Nanobody designs against a Feifania hominis zinc-ribbon protein

The target is the zinc-ribbon domain-containing protein from Feifania hominis.

Target sequence: MGLSGDIMNKVKKATETATQKVGELTESAKLNMEISAVESDINDLYRELGRAVYFAAKTSDSIFDPAELIGKIDGKTDRLVELKAQQDDRRGLKTCAACGKRTDAENEFCPACGKKLD

Starting nanobody sequence: QVQLVESGGGLVQPGGSLRLSCAASGFIVRWSNMYWVRQAPGKGPEWLSHMKAGSSSTKYTDSVKGRFTISRDNAKNTLYLQMNSLKPDDTAVYYCVADDLLNGGVSYWGQGTQVTVSS

All structures and binding outcomes described here are computed predictions, not measurements.

The first design changes the binder's CDR1 with R30Y. All told, it is predicted to bind more weakly than the start. R30 forms a salt bridge with target D78, on a helix, while the tyrosine variant cannot be placed reliably. Losing that charge pair is a likely cause.

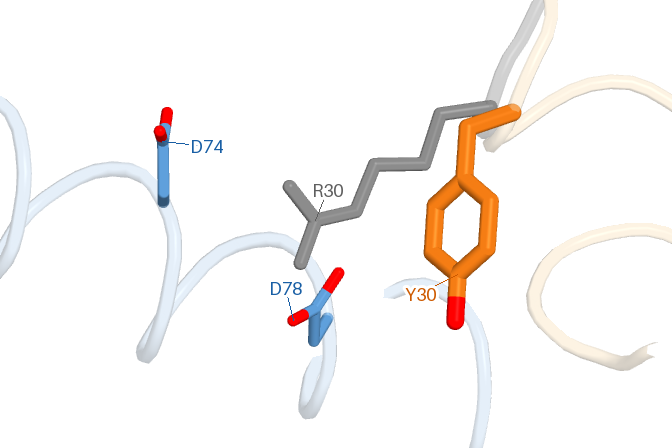
R30Y overlaid on the earlier pose near target D74 and D78, with the old side chain gray, the new one orange and target residues blue. Throughout, dashed lines are the polar contacts of just the one model drawn; the description keeps to bonds found in a majority of the models.

With R30Q, predicted binding weakens relative to the start. Glutamine can donate hydrogen bonds but cannot replace the salt bridge to target D78, and the pose is again uncertain. Both results suggest that the positive charge matters here.

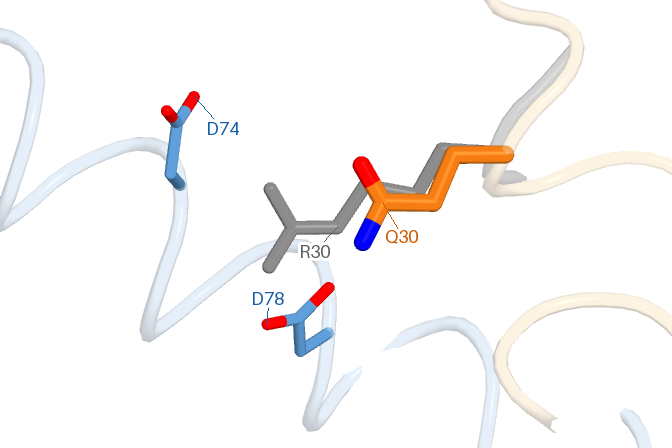
R30Q overlaid on the earlier pose near target D74 and D78.

Next is L102W, in the binder's CDR3, and the predicted call is reduced binding. Leucine rests against T77 and V81 of the target helix, whereas the tryptophan variant has no dependable pose. The large ring may not fit this patch.

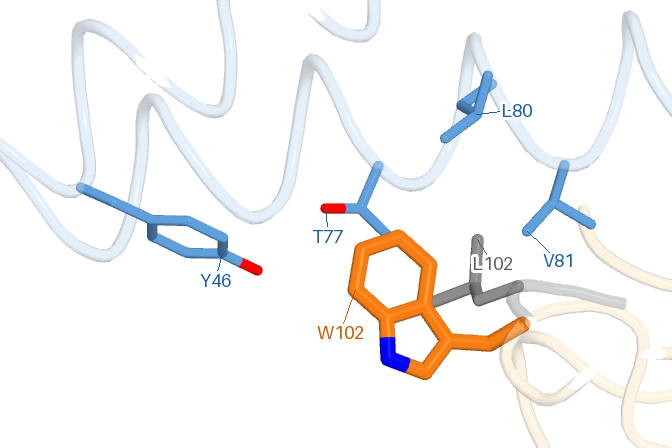
L102W with target Y46, T77, L80 and V81.

All told, the L102K variant is expected to bind more weakly than the start. Leucine's packing against target T77 and V81 gives way to an uncertain placement. A charged tip probably suits this largely nonpolar spot poorly, so both size and character appear to count.

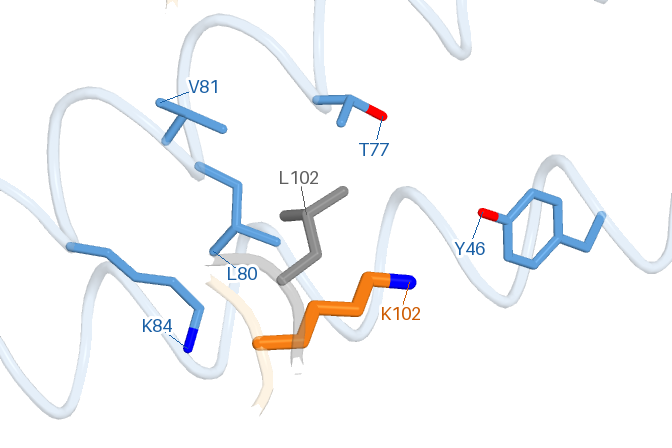
L102K overlaid on the earlier pose near target T77, L80, V81 and K84.

With Y35N in the binder's CDR1, predicted binding improves. Tyrosine makes no lasting contact, and asparagine only grazes C99 and G100 in a target loop and strand. The gains lie elsewhere: binder V37 packs against target C99, binder W47 makes a backbone-to-backbone hydrogen bond with target A98, and the backbone of binder G105 bonds to target K101. Removing the ring may let this part of the target settle closer. Y35N is carried forward.

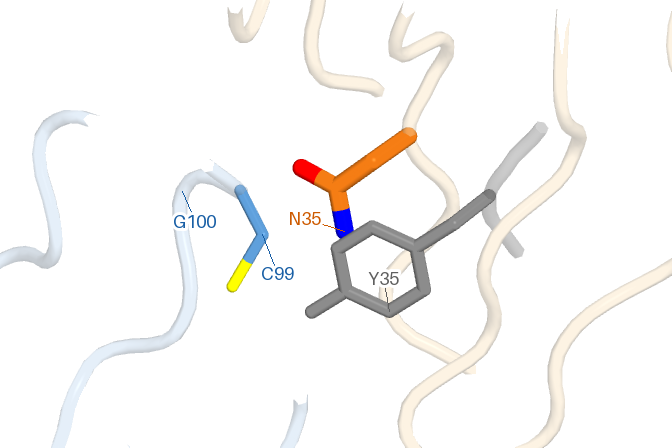
Y35N with target C99 and G100.

The next design adds W31Y in CDR1, and the prediction is weaker binding than with Y35N alone. Binder W31 lies against target D74, T77 and V81 and hydrogen-bonds to D78. With tyrosine no reliable pose emerges, perhaps because the smaller ring covers the helix less well.

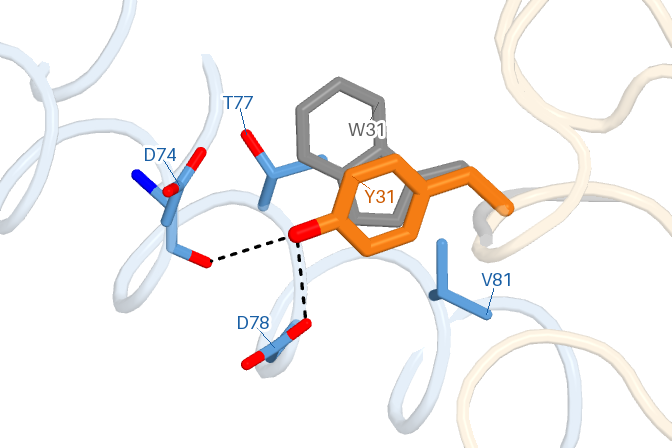
W31Y with target D74, T77, D78 and V81.

All told, adding D99E in CDR3 leaves predicted binding about the same. Glutamate keeps aspartate's salt bridge to target K101, packs against target K101 and R102, and hydrogen-bonds to the R102 backbone. Binder S107 loses its hydrogen bond to target K101, which may offset these gains. The best design so far still carries only Y35N.

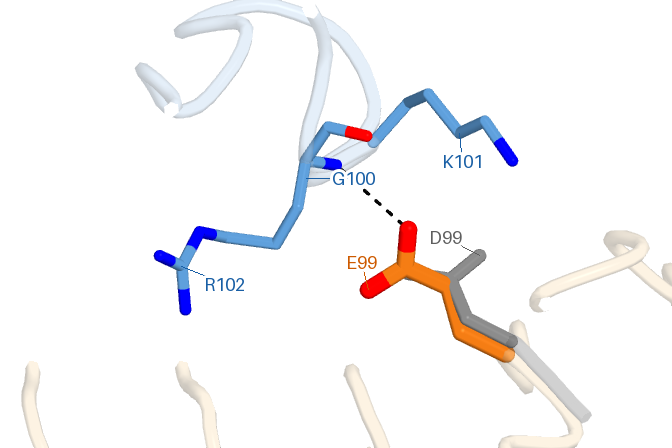
D99E with target G100, K101 and R102.

With N33Y in CDR1, predicted binding improves greatly. Asparagine has no stable contact, while tyrosine lies against target R102, and aromatic rings generally pair well with arginine. Binder L101 gains packing with target K84 and A85, and binder L102 trades target T77 for K84. These gains seem to outweigh the loss of salt bridges from binder R30 to target D74 and from binder D99 to target K101. The best design so far now carries N33Y and Y35N.

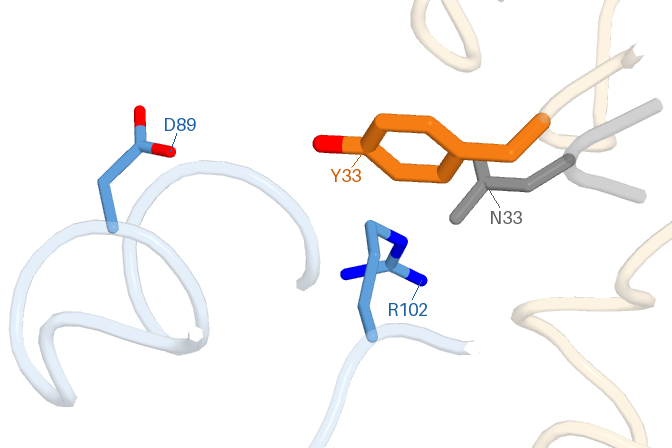
N33Y with target D89 and R102.

D99Y and L102W come next, together in CDR3, and the predicted call is much weaker binding. Beforehand, binder D99 brushes target G100 and K101, and binder L102 sits against target L80, V81 and K84. Afterward the binder cannot be placed with confidence. L102W was unfavorable in the starting design and may be so again, but the share of each change is unknown.

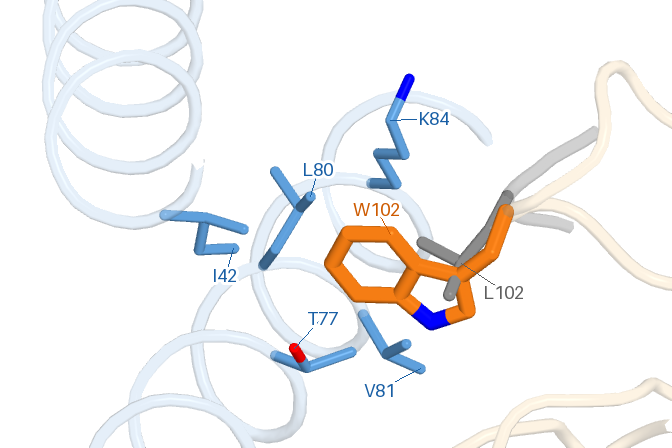
L102W overlaid on the earlier pose near target T77, L80, V81 and K84.

W31Y returns, now on the design carrying N33Y and Y35N. All told, it is predicted to bind more weakly. Tyrosine keeps tryptophan's packing with target T77 and V81 and its hydrogen bond to D78, and also leans on D78. However, binder L101 loses target A85, and binder L102 slips from target K84 to T77. Tryptophan may therefore help set how CDR3 meets the helix.

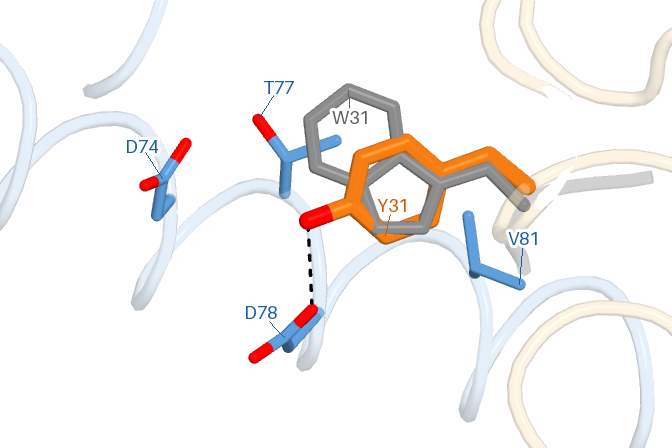
W31Y with target D74, T77, D78 and V81.

With D99R and L101P in CDR3, predicted binding weakens sharply. The pose shifts: where aspartate skimmed target G100 and K101, arginine reaches target D88, E106 and E108. Proline gives up leucine's packing with target K84 and A85, only grazing K84. Binder Y33, V37 and W47 lose contacts with target R102, C99 and A97, respectively. The reversed charge, proline's constrained backbone or both could be responsible, and the new salt bridge to D88 does not compensate.

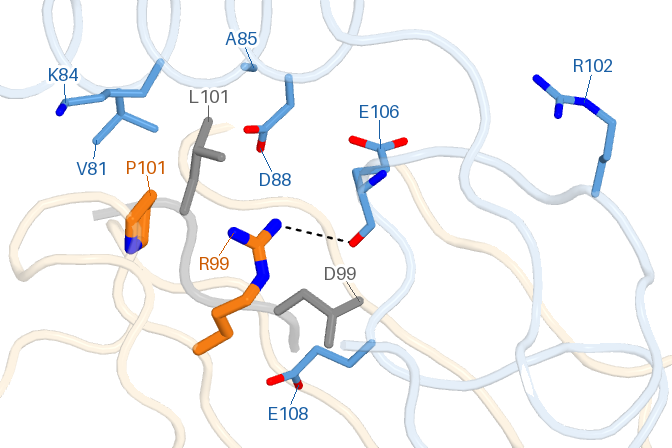
L101P and D99R with target K84, A85, D88, R102, E106 and E108.

For L101R, the prediction is reduced binding against the best design so far. Leucine packs against target K84 and A85. Arginine forms a salt bridge with target D88 and a hydrogen bond with Q87, and binder D99 regains its bridge to target K101. Yet the new charge also lies near target K84 and R91, and that repulsion plausibly outweighs the added bonds.

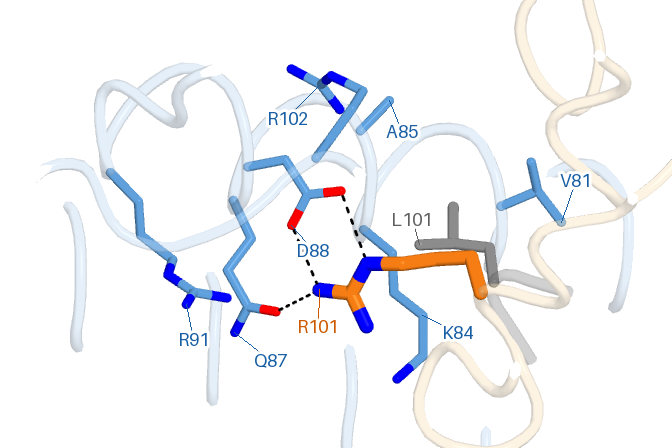
L101R with target K84, A85, Q87, D88 and R91.

All told, the Y33F variant has weaker computed binding. Phenylalanine meets target R102 as tyrosine does, but binder L101 loses target A85 and binder L102 loses target K84. The hydroxyl seems to matter, although the contacts do not show why.

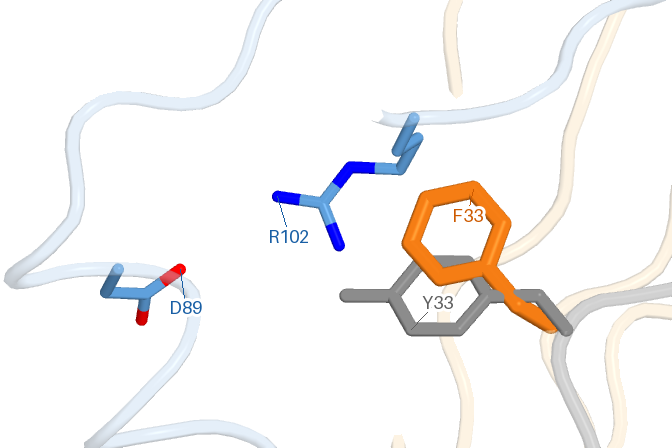
Y33F with target D89 and R102.

With S107D in CDR3, predicted binding holds steady. Serine's hydrogen bond to target K101 becomes a salt bridge, and binder D99 gains bridges to target K101 and R102. The cost of stripping water from these charges may cancel their attraction. The change is not kept.

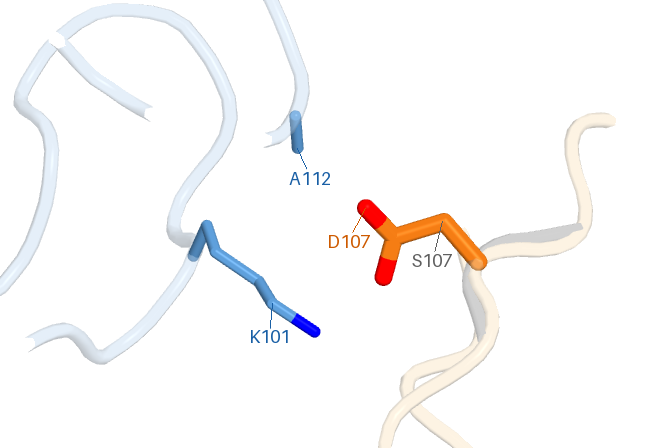
S107D with target K101 and A112.

Next, D99E is paired with L101I, and the predicted call is enhanced binding. Aspartate hardly reaches target G100 and K101, whereas the longer glutamate packs against and forms salt bridges with target K101 and R102, and hydrogen-bonds to the R102 backbone. Isoleucine rests on target V81 in place of leucine's K84 and A85. D99E alone was neutral before N33Y arrived, and neither change is isolated here, so the credit belongs to the pair. Both are carried forward.

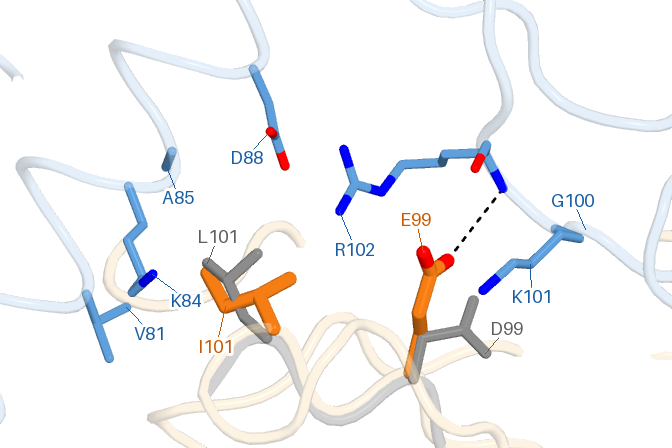
L101I and D99E with target V81, K84, A85, K101 and R102.

All told, the variant adding Y33F and L102I is predicted to bind more weakly than the best design so far. Binder F33 keeps the ring contact with target R102, but binder E99 no longer packs there. Isoleucine retains leucine's contacts with target L80 and V81 and loses K84. Y33F was unfavorable earlier, so the effect of L102I itself remains open.

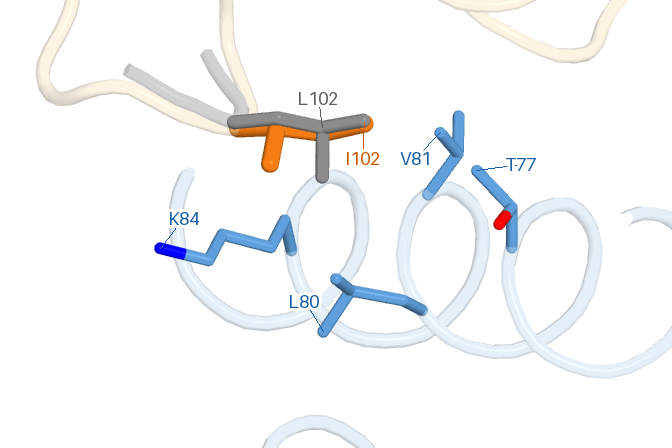
L102I with target T77, L80, V81 and K84.

The best design overall carries N33Y, Y35N, D99E and L101I. It is predicted to bind far more strongly than the start, and its interface is modelled with confidence.

Final nanobody sequence: QVQLVESGGGLVQPGGSLRLSCAASGFIVRWSYMNWVRQAPGKGPEWLSHMKAGSSSTKYTDSVKGRFTISRDNAKNTLYLQMNSLKPDDTAVYYCVAEDILNGGVSYWGQGTQVTVSS

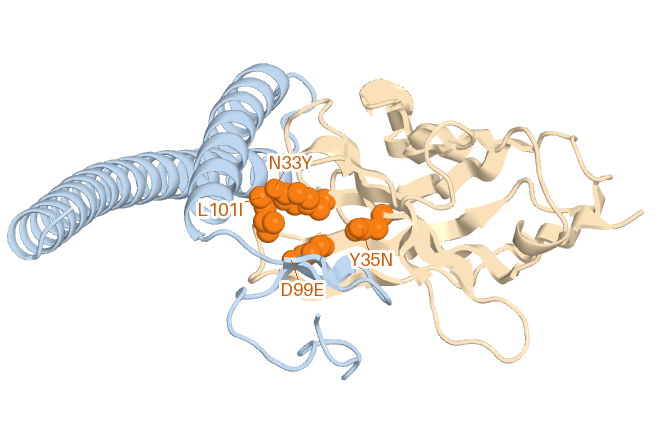
The whole final complex, with the target pale blue, the binder pale orange and side chains that differ from the start as orange spheres.

The predictions favor a binder that holds both the target helix around V81 and the strands and loop from T95 to R102. On the helical side, they favor binder R30 for its charge pair with target D78, W31 for broad packing and a hydrogen bond, and medium aliphatic side chains, I101 and L102, around target V81. Binder K52 also pairs with target D89, though no design varies it.

On the other side, they favor tyrosine at binder position 33 against target R102, asparagine over tyrosine at 35, and glutamate at 99, alongside I101, to reach target K101 and R102. The binder's framework residues V37, W47 and W109 pack around target C99, while the backbone of W47 bonds to target A97 and A98 and that of G105 to target K101. These positions are also unvaried but look worth preserving.

The predictions disfavor neutral replacements for binder R30, tyrosine at 31, phenylalanine at 33, arginine at 101, and tryptophan or lysine at 102. They strongly disfavor the pairs D99Y with L102W and D99R with L101P. Extra salt bridges alone do not assure stronger predicted binding, so each change is best judged by its effect on the whole interface.